Fitting a minibinder to a Streptomyces SUKH-3 protein

A tryptophan sits in a loop of this target, between a histidine and a serine, carrying the largest ring system an amino acid can offer. The target is a SUKH-3 domain-containing protein from Streptomyces, and its proposed partner is a 63-residue minibinder. Nothing here has been measured: every structure and every effect on binding is a model's prediction.

Target sequence: MPLLQSPEAVDAWLTRAGWHPGRRCDDLAAAAVASTIEEFGLDGGGVLEVNEPALRFVREHIGLETRLGANPRHIVSFSPLLTYKGASEDIQELADALGKKVFPVAYDRDDGAMFLVDETGRFFYQHWSGEYFLGYDKHAAFVAYSGRPIPFADEHYTW

Starting binder: VDFEEAFKRGVVRIFSPSRNRLIIYLYDGDEIVLNEEEIEELKEYIHANKKAIREYRRAARRR

In silico complex, binder last:
């Protein structure tokens, strides 16, 4: 049973972190995106391109951090970070398999996993155990994330 | 734990309810619960067998 059962529950959860409708942190988001692109290249993934849905998400949420669950608690940090060495290659493999660009927008500190958004606005979860599909928008994505287990992403592959 | 067999049977989901436990959910509804040591073994298995695991998941998707 998901801990967040509706779009309204997701908004309440985000609000506890400091989010509000219309929140926008352009300068911080631009700096974080640039830093992530640099880290991606240094990690060996080549050129990472941001996409508009991902950029909008980062501008809206950047700098926030909140907890989900109560024993264990998972900390979600709203920053576009690569959470492990070699994550860039995994991200590139996912993008190639989808036929779409993807960009990290948040991460689960406890799982060491990244939330990714593709150029059509779909949300994915990149974990060391595999790649997972969360949903078609942020509300569906965090509902699914809170409901774990999450289905694998391969239904969306172009192969 | 025989991870290769599990992936061949069809791993639907993986879930960590705590840092010391992980549950592998299988296609037919079975669950494999891992302790901390077995989690590290799974990480190593996945790292060493990424290609094979992708093929097993591709085959399972068609079912």
């Amino acid at each position: 049973m998901p801990l967040l059962q509706s779009p309204e529950a997701v908004d309440a959860w985000l609000t506890r972190a400091g989010w509000h409708p219309g929140r926008r942190c352009d300068d911080l988001a631009a700096a974080a995106v640039a830093s992530t692109i640099e880290e991606f290249g240094l990690d060996g993934g080549g050129v990472l391109e941001v996409n508009e849905p991902a950029l909008r998400f980062v501008r809206e949420h950047i700098g926030l951090e909140t907890r989900l669950g109560a024993n264990p608690r998972h900390i979600v940090s709203f920053s576009p970070l690569l959470t492990y060495k070699g994550a860039s290659e995994d991200i590139q493999e996912l993008a190639d398999a989808l036929g779409k660009k993807v960009f990290p927008v948040a991460y689960d500190r406890d799982d060491g996993a990244m939330f990714l958004v593709d150029e059509t606005g779909r949300f994915f979860y990149q974990h060391w155990s595999g790649e997972y599909f969360l949903g078609y928008d942020k509300h569906a994505a965090f509902v699914a994330y809170s409901g774990r287990p999450i289905p694998f992403a391969d239904e969306h592959y172009t192969w | 734990v025989d991870f290769e067999e599990a992936f061949k049977r069809g791993v639907v989901r993986i879930f960590s309810p705590s840092r010391n436990r992980l549950i592998i959910y299988l296609y037919d509804g079975d669950e494999i619960v891992l302790n901390e040591e077995e989690i590290e073994e799974l990480k190593e298995y996945i790292h060493a067998n990424k290609k094979a695991i992708r093929e097993y998941r591709r085959a399972a998707r068609r079912r």

Each variant makes two swaps in the parent, the best design so far. Swaps always refer to binder residues. The starting binder has no reliable position on the target, so its contacts are unknown.

F15L in the first strand with K43R in the second helix: predicted binding holds steady versus the parent. Leucine keeps its site hydrophobic and arginine keeps the positive charge. The placement remains uncertain, and neither swap is kept.

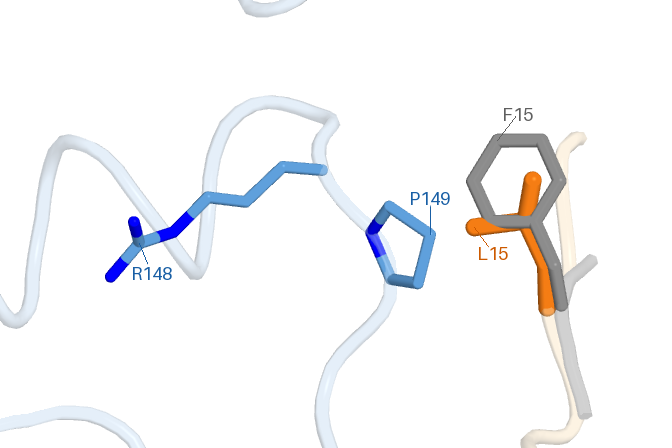
F15L with target R148 and P149, showing the old side chain in gray, the new one in orange and target residues in blue. Each close-up shows one of several predicted models, with close polar atoms joined by dashes; the text follows the consensus of the predictions, so the two can differ.

The variant with V12A and R58P is predicted to bind more weakly than the parent. Alanine suits a strand less than valine does, and proline can disrupt a helix, so the fold may suffer. Both are dropped.

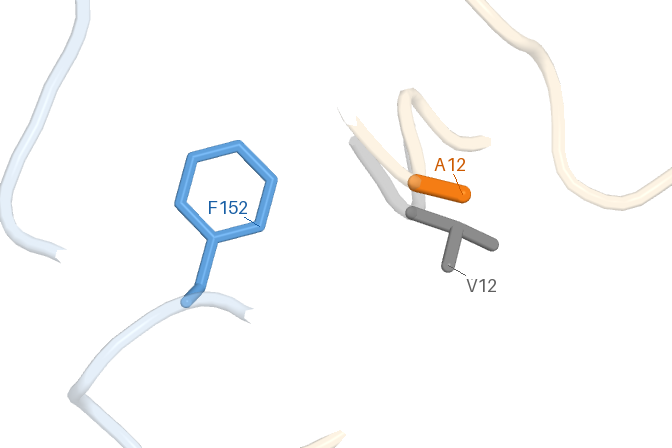
V12A with target F152.

If L42H and R61T are tested together, they should come out behind the parent. The second helix loses a hydrophobic side chain and a long, charged one, but there are no dependable contacts to show which matters. The parent stays.

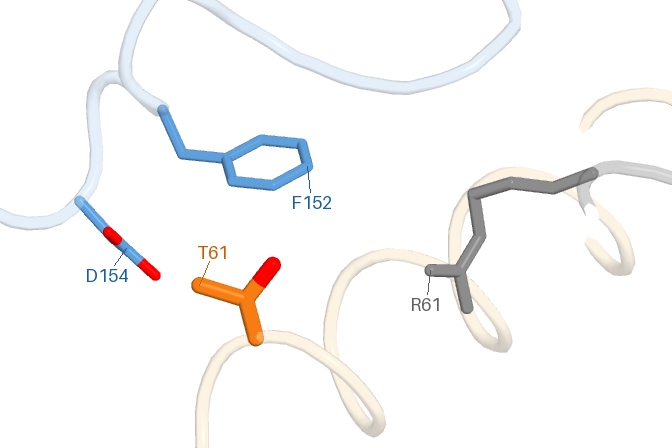
R61T with target F152 and D154, the old binder overlaid on the new pose.

Swapping in L22Y and R57W is expected to leave a weaker binder. Both introduce bulky rings, in the second strand and second helix respectively, which may be hard to accommodate. Neither is kept.

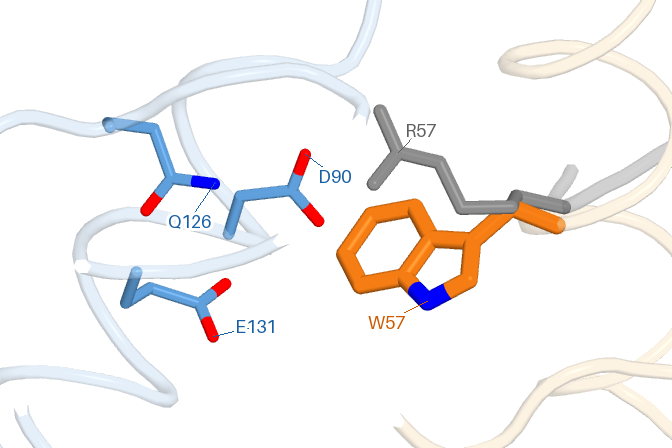
R57W with target D90, Q126 and E131, the old binder overlaid on the new pose.

Carrying V12F and R58V, the binder is predicted to attach about as firmly as before. A ring on the first strand and a small hydrophobic group on the second helix leave the placement unresolved, and the parent stands.

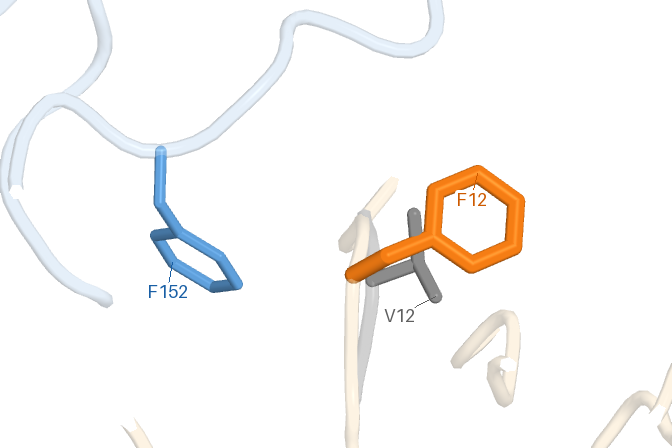
V12F with target F152.

When S18A and R57E enter the parent, modelled binding declines. The first strand loses a hydroxyl and a charge on the second helix turns negative. Either could be responsible, and both are discarded.

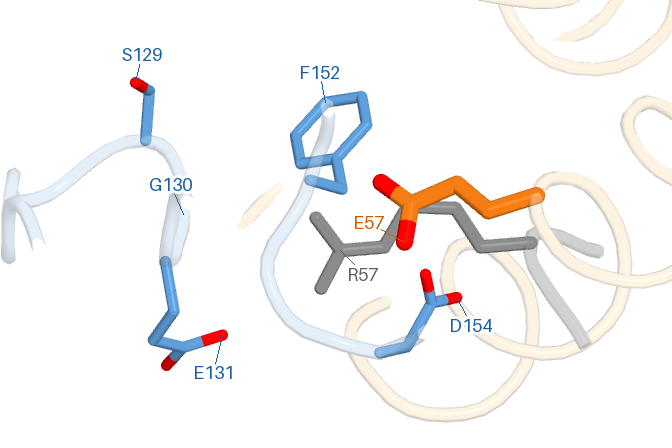
R57E with target E131, F152 and D154.

V12K with R54Y: computed binding stays about level. The first strand gains a positive charge while the second helix trades one for a ring. No trustworthy pose emerges, so the parent is unchanged.

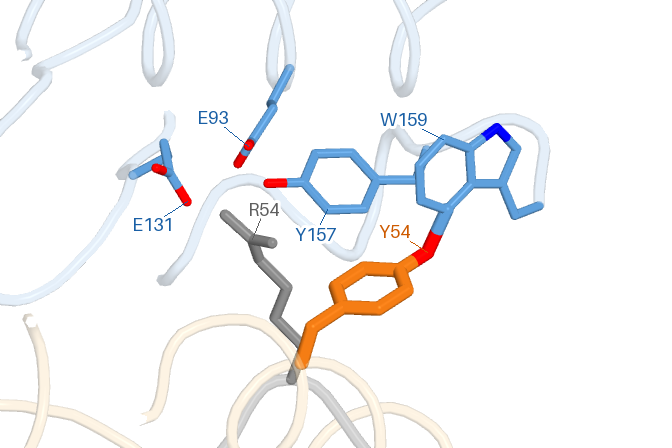
R54Y with target E93, E131, Y157 and W159.

The K43R and R58N variant is predicted to bind much like the parent. Both swaps lie in the second helix, one preserving a charge and the other replacing one with a short amide. Neither goes forward.

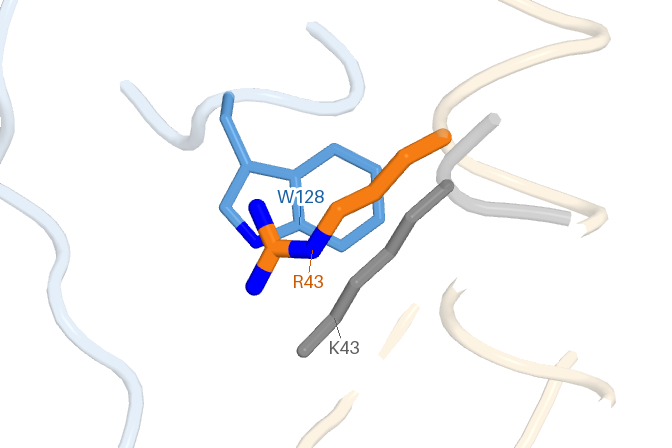
K43R with target W128.

Put to the test, S18T with I46L would be expected to trail the parent. Threonine adds a methyl group to the first strand, and leucine shifts a side-chain branch in the second helix. The uncertain poses cannot explain the loss, and the pair is dropped.

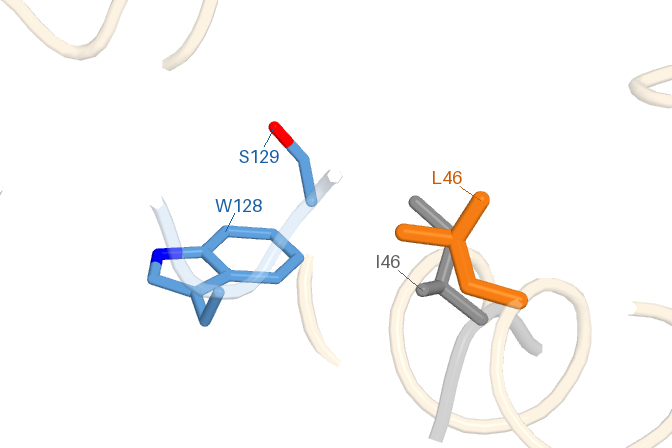
I46L with target W128 and S129.

Swapping in K43W and R54Y makes for a weaker predicted binder. The second helix gives up two positive charges for large rings, possibly a poor trade against a target rich in acidic residues. The parent remains.

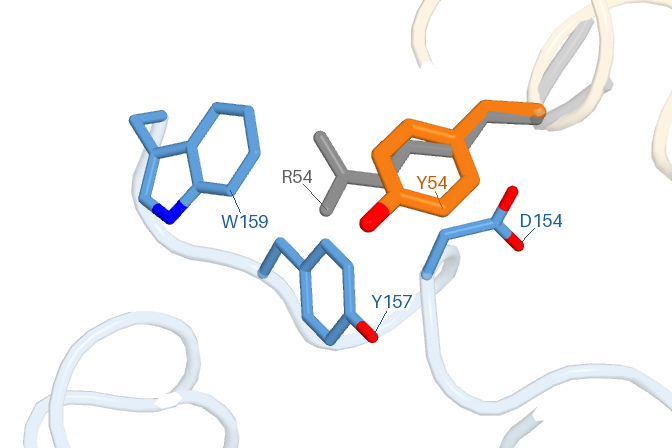
R54Y with target D154, Y157 and W159, the old binder overlaid on the new pose.

With R13A and K43H, the binder is expected to hold on less firmly. Long, basic side chains give way to shorter ones in the first strand and second helix. No reliable contacts account for the result, and neither swap survives.

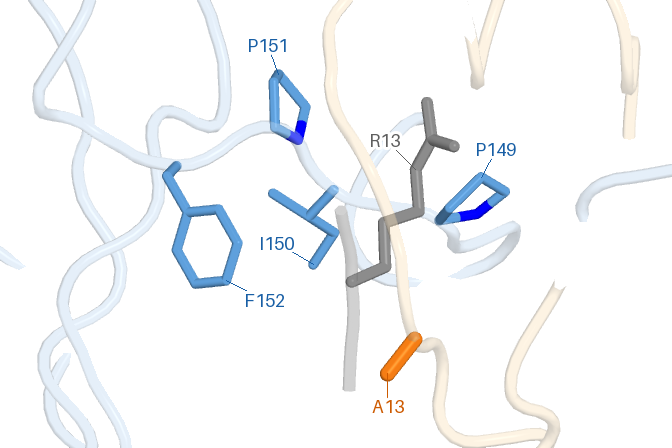
R13A with target P149, I150, P151 and F152.

When R13K and S16T are introduced, predicted binding holds steady. These conservative swaps in the first strand retain a charge and a hydroxyl. The binder still has no settled position, and the starting design remains the parent.

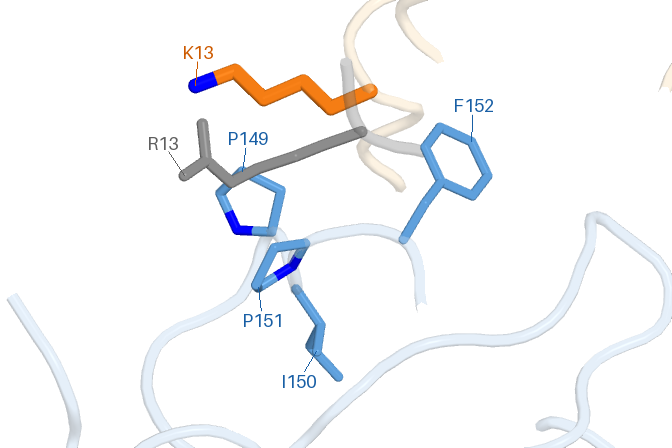
R13K with target P149, I150, P151 and F152.

R54D with R57I: modelled binding deteriorates. Two arginines about a turn apart on the second helix become an acid and a branched hydrophobic residue. Lost positive charge or a less stable helix could be the cause, and both swaps are set aside.

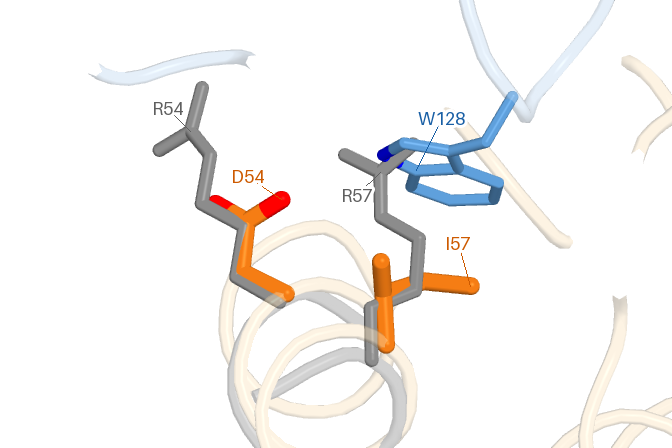
R54D and R57I with target W128, the old binder overlaid on the new pose.

Against the parent, the I39Y and R58M variant is predicted to bind more weakly. The second helix gains bulk at one site and loses charge at another, though the pose is too doubtful to say which hurts. The parent carries on.

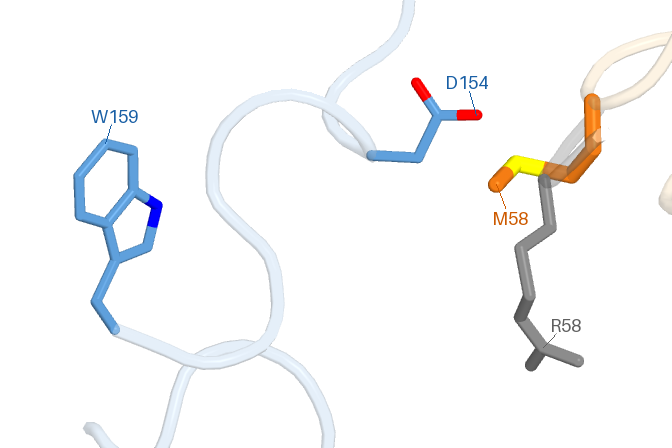
R58M with target D154 and W159.

If R13T and S16P are tested together, they are predicted to come out far ahead of the parent. The binder now has a definite position, with its first strand against a target loop. Binder T13 rests against target P149 and hydrogen bonds to the backbone of target I150, while binder P16 just grazes target R148.

Threonine suits a strand and combines a methyl group for packing with a hydroxyl for hydrogen bonding. Proline restricts the backbone and may help set its local shape. The earlier pairs containing R13A, R13K or S16T brought no gain, which suggests that the particular replacements matter, but neither swap is isolated. Both pass into the new parent.

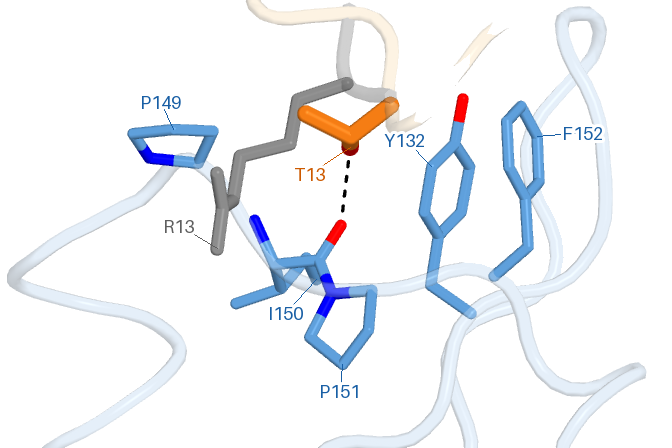
R13T with target Y132, P149, I150, P151 and F152.

Swapping in F15I and R19V is expected to weaken the binder. In the parent's first strand, F15 lies against target R148 and P149. Isoleucine keeps R148 but exchanges P149 for target Y125 and Y132. In the nearby binder loop, R19 forms a salt bridge with target D110, which valine only brushes. Losing that charge pair is a plausible cost, although the altered packing may contribute. Neither swap is kept.

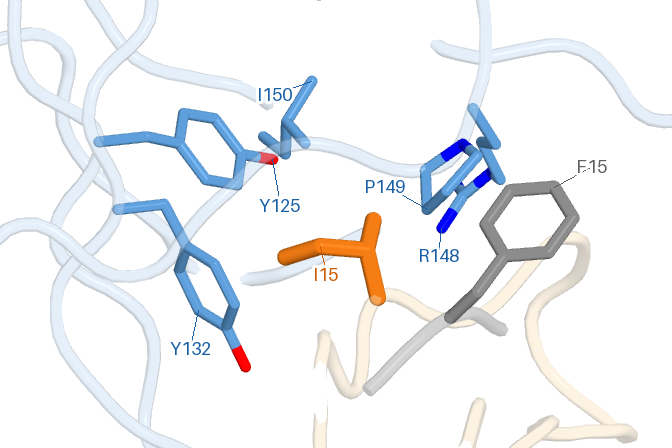
F15I with target Y125, Y132, R148 and P149.

Carrying F15D and K43R, the binder is predicted to attach much more firmly. Where phenylalanine simply leans on target R148 and P149, aspartate forms a salt bridge with R148 and still meets P149. Binder position 43 lies against target W128, the loop tryptophan, as either lysine or arginine.

The new charge pair is the tempting explanation, especially since both earlier variants containing K43R came out level. Those had no settled pose, however, and arginine's flat charged group can sit well against a tryptophan ring, so the credit cannot be divided. This variant becomes the parent.

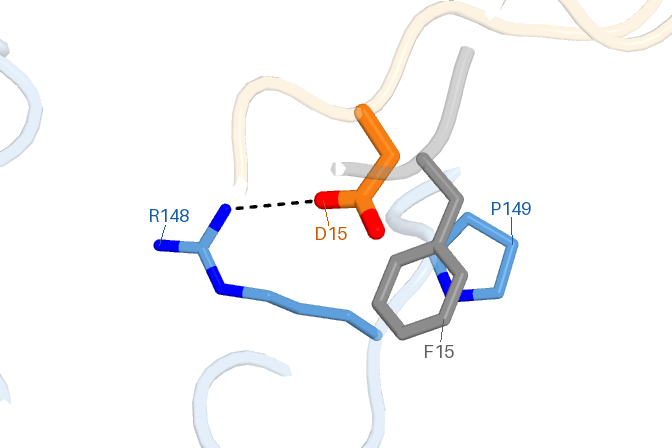
F15D with target R148 and P149.

When F7Y and P17I are introduced, computed binding improves. Position 7, in the first helix, makes no lasting target contact with either ring. In the first strand, P17 skims target P72 and H74, and isoleucine adds a similarly light touch on target D111. Meanwhile, binder I14 loses its backbone hydrogen bond to target Y132. These contacts do not readily explain the gain, but both swaps are carried forward.

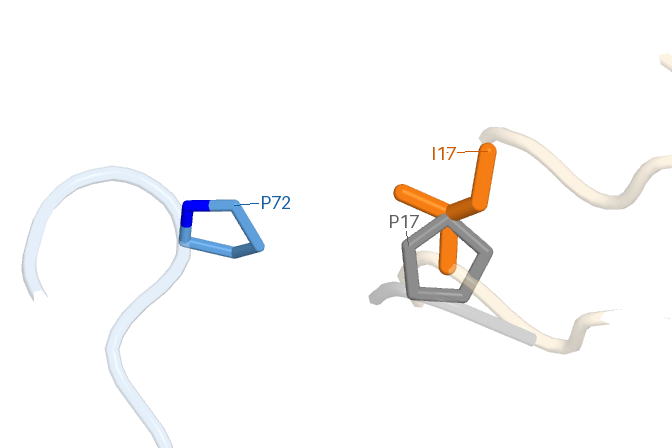
P17I with target P72.

I46V with R54F: predicted binding is about the same as the parent's. In the second helix, I46 fits against target W128 and S129, whereas the shorter valine hardly reaches W128. Farther along, phenylalanine preserves the arginine's contact with target W159 and adds target Y157. Packing gained at one site may offset packing lost at the other. The parent stays.

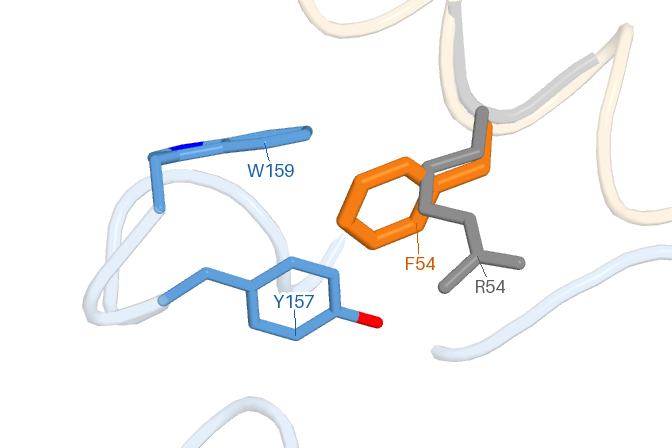
R54F with target Y157 and W159.

The best design overall carries F7Y, R13T, F15D, S16P, P17I and K43R. It is predicted to bind far better than the start, and its interface is modelled with confidence.

Final binder: VDFEEAYKRGVVTIDPISRNRLIIYLYDGDEIVLNEEEIEELREYIHANKKAIREYRRAARRR

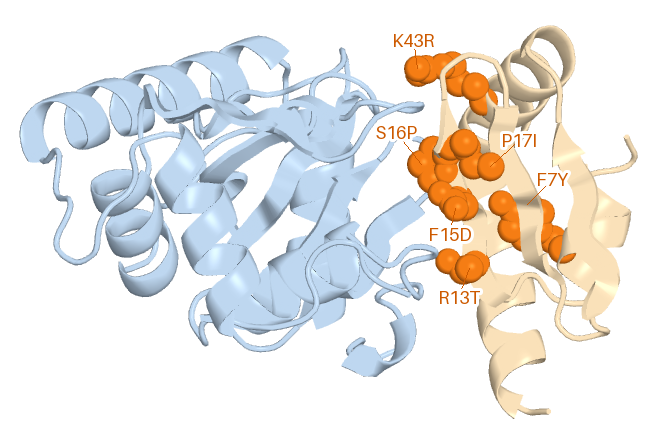
The whole final complex, with the target in pale blue, the binder in pale orange and side chains that differ from the start as orange spheres.

What does this target want from a binder? The predictions favor a first strand fitted to the target loop from R148 to F152. That means threonine at binder position 13 to hydrogen bond with the backbone of target I150, aspartate at 15 to pair with target R148, and proline at 16, which ends up against target H127. Hydrophobic binder residues V11 and I14 cover target F152, and the ring of binder Y25 meets target P149. Tyrosine at 7 and isoleucine at 17 are favored as a pair, for reasons that remain unclear.

Around target W128, the modelled interface relies on aliphatic side chains at binder positions 22, 39, 42 and 46, joined by arginine at 43. The rest of the second helix supplies long, basic residues. Binder K50 forms salt bridges with target D90 and E93, binder R57 pairs with target D154, and binder R54, R58 and R61 lie against target W159.

The predictions argue against acids at binder positions 54 and 57, proline within the second helix, histidine at 42, tyrosine at 22 or 39, and valine in place of R19. Each of those warnings comes from a paired swap, most of them without a reliable pose, so they are leads to follow up one residue at a time. Overall, the favored binder offers hydrophobic cover for target W128, a close-fitting strand with an acid for target R148, and positive charge facing the target's acidic helices.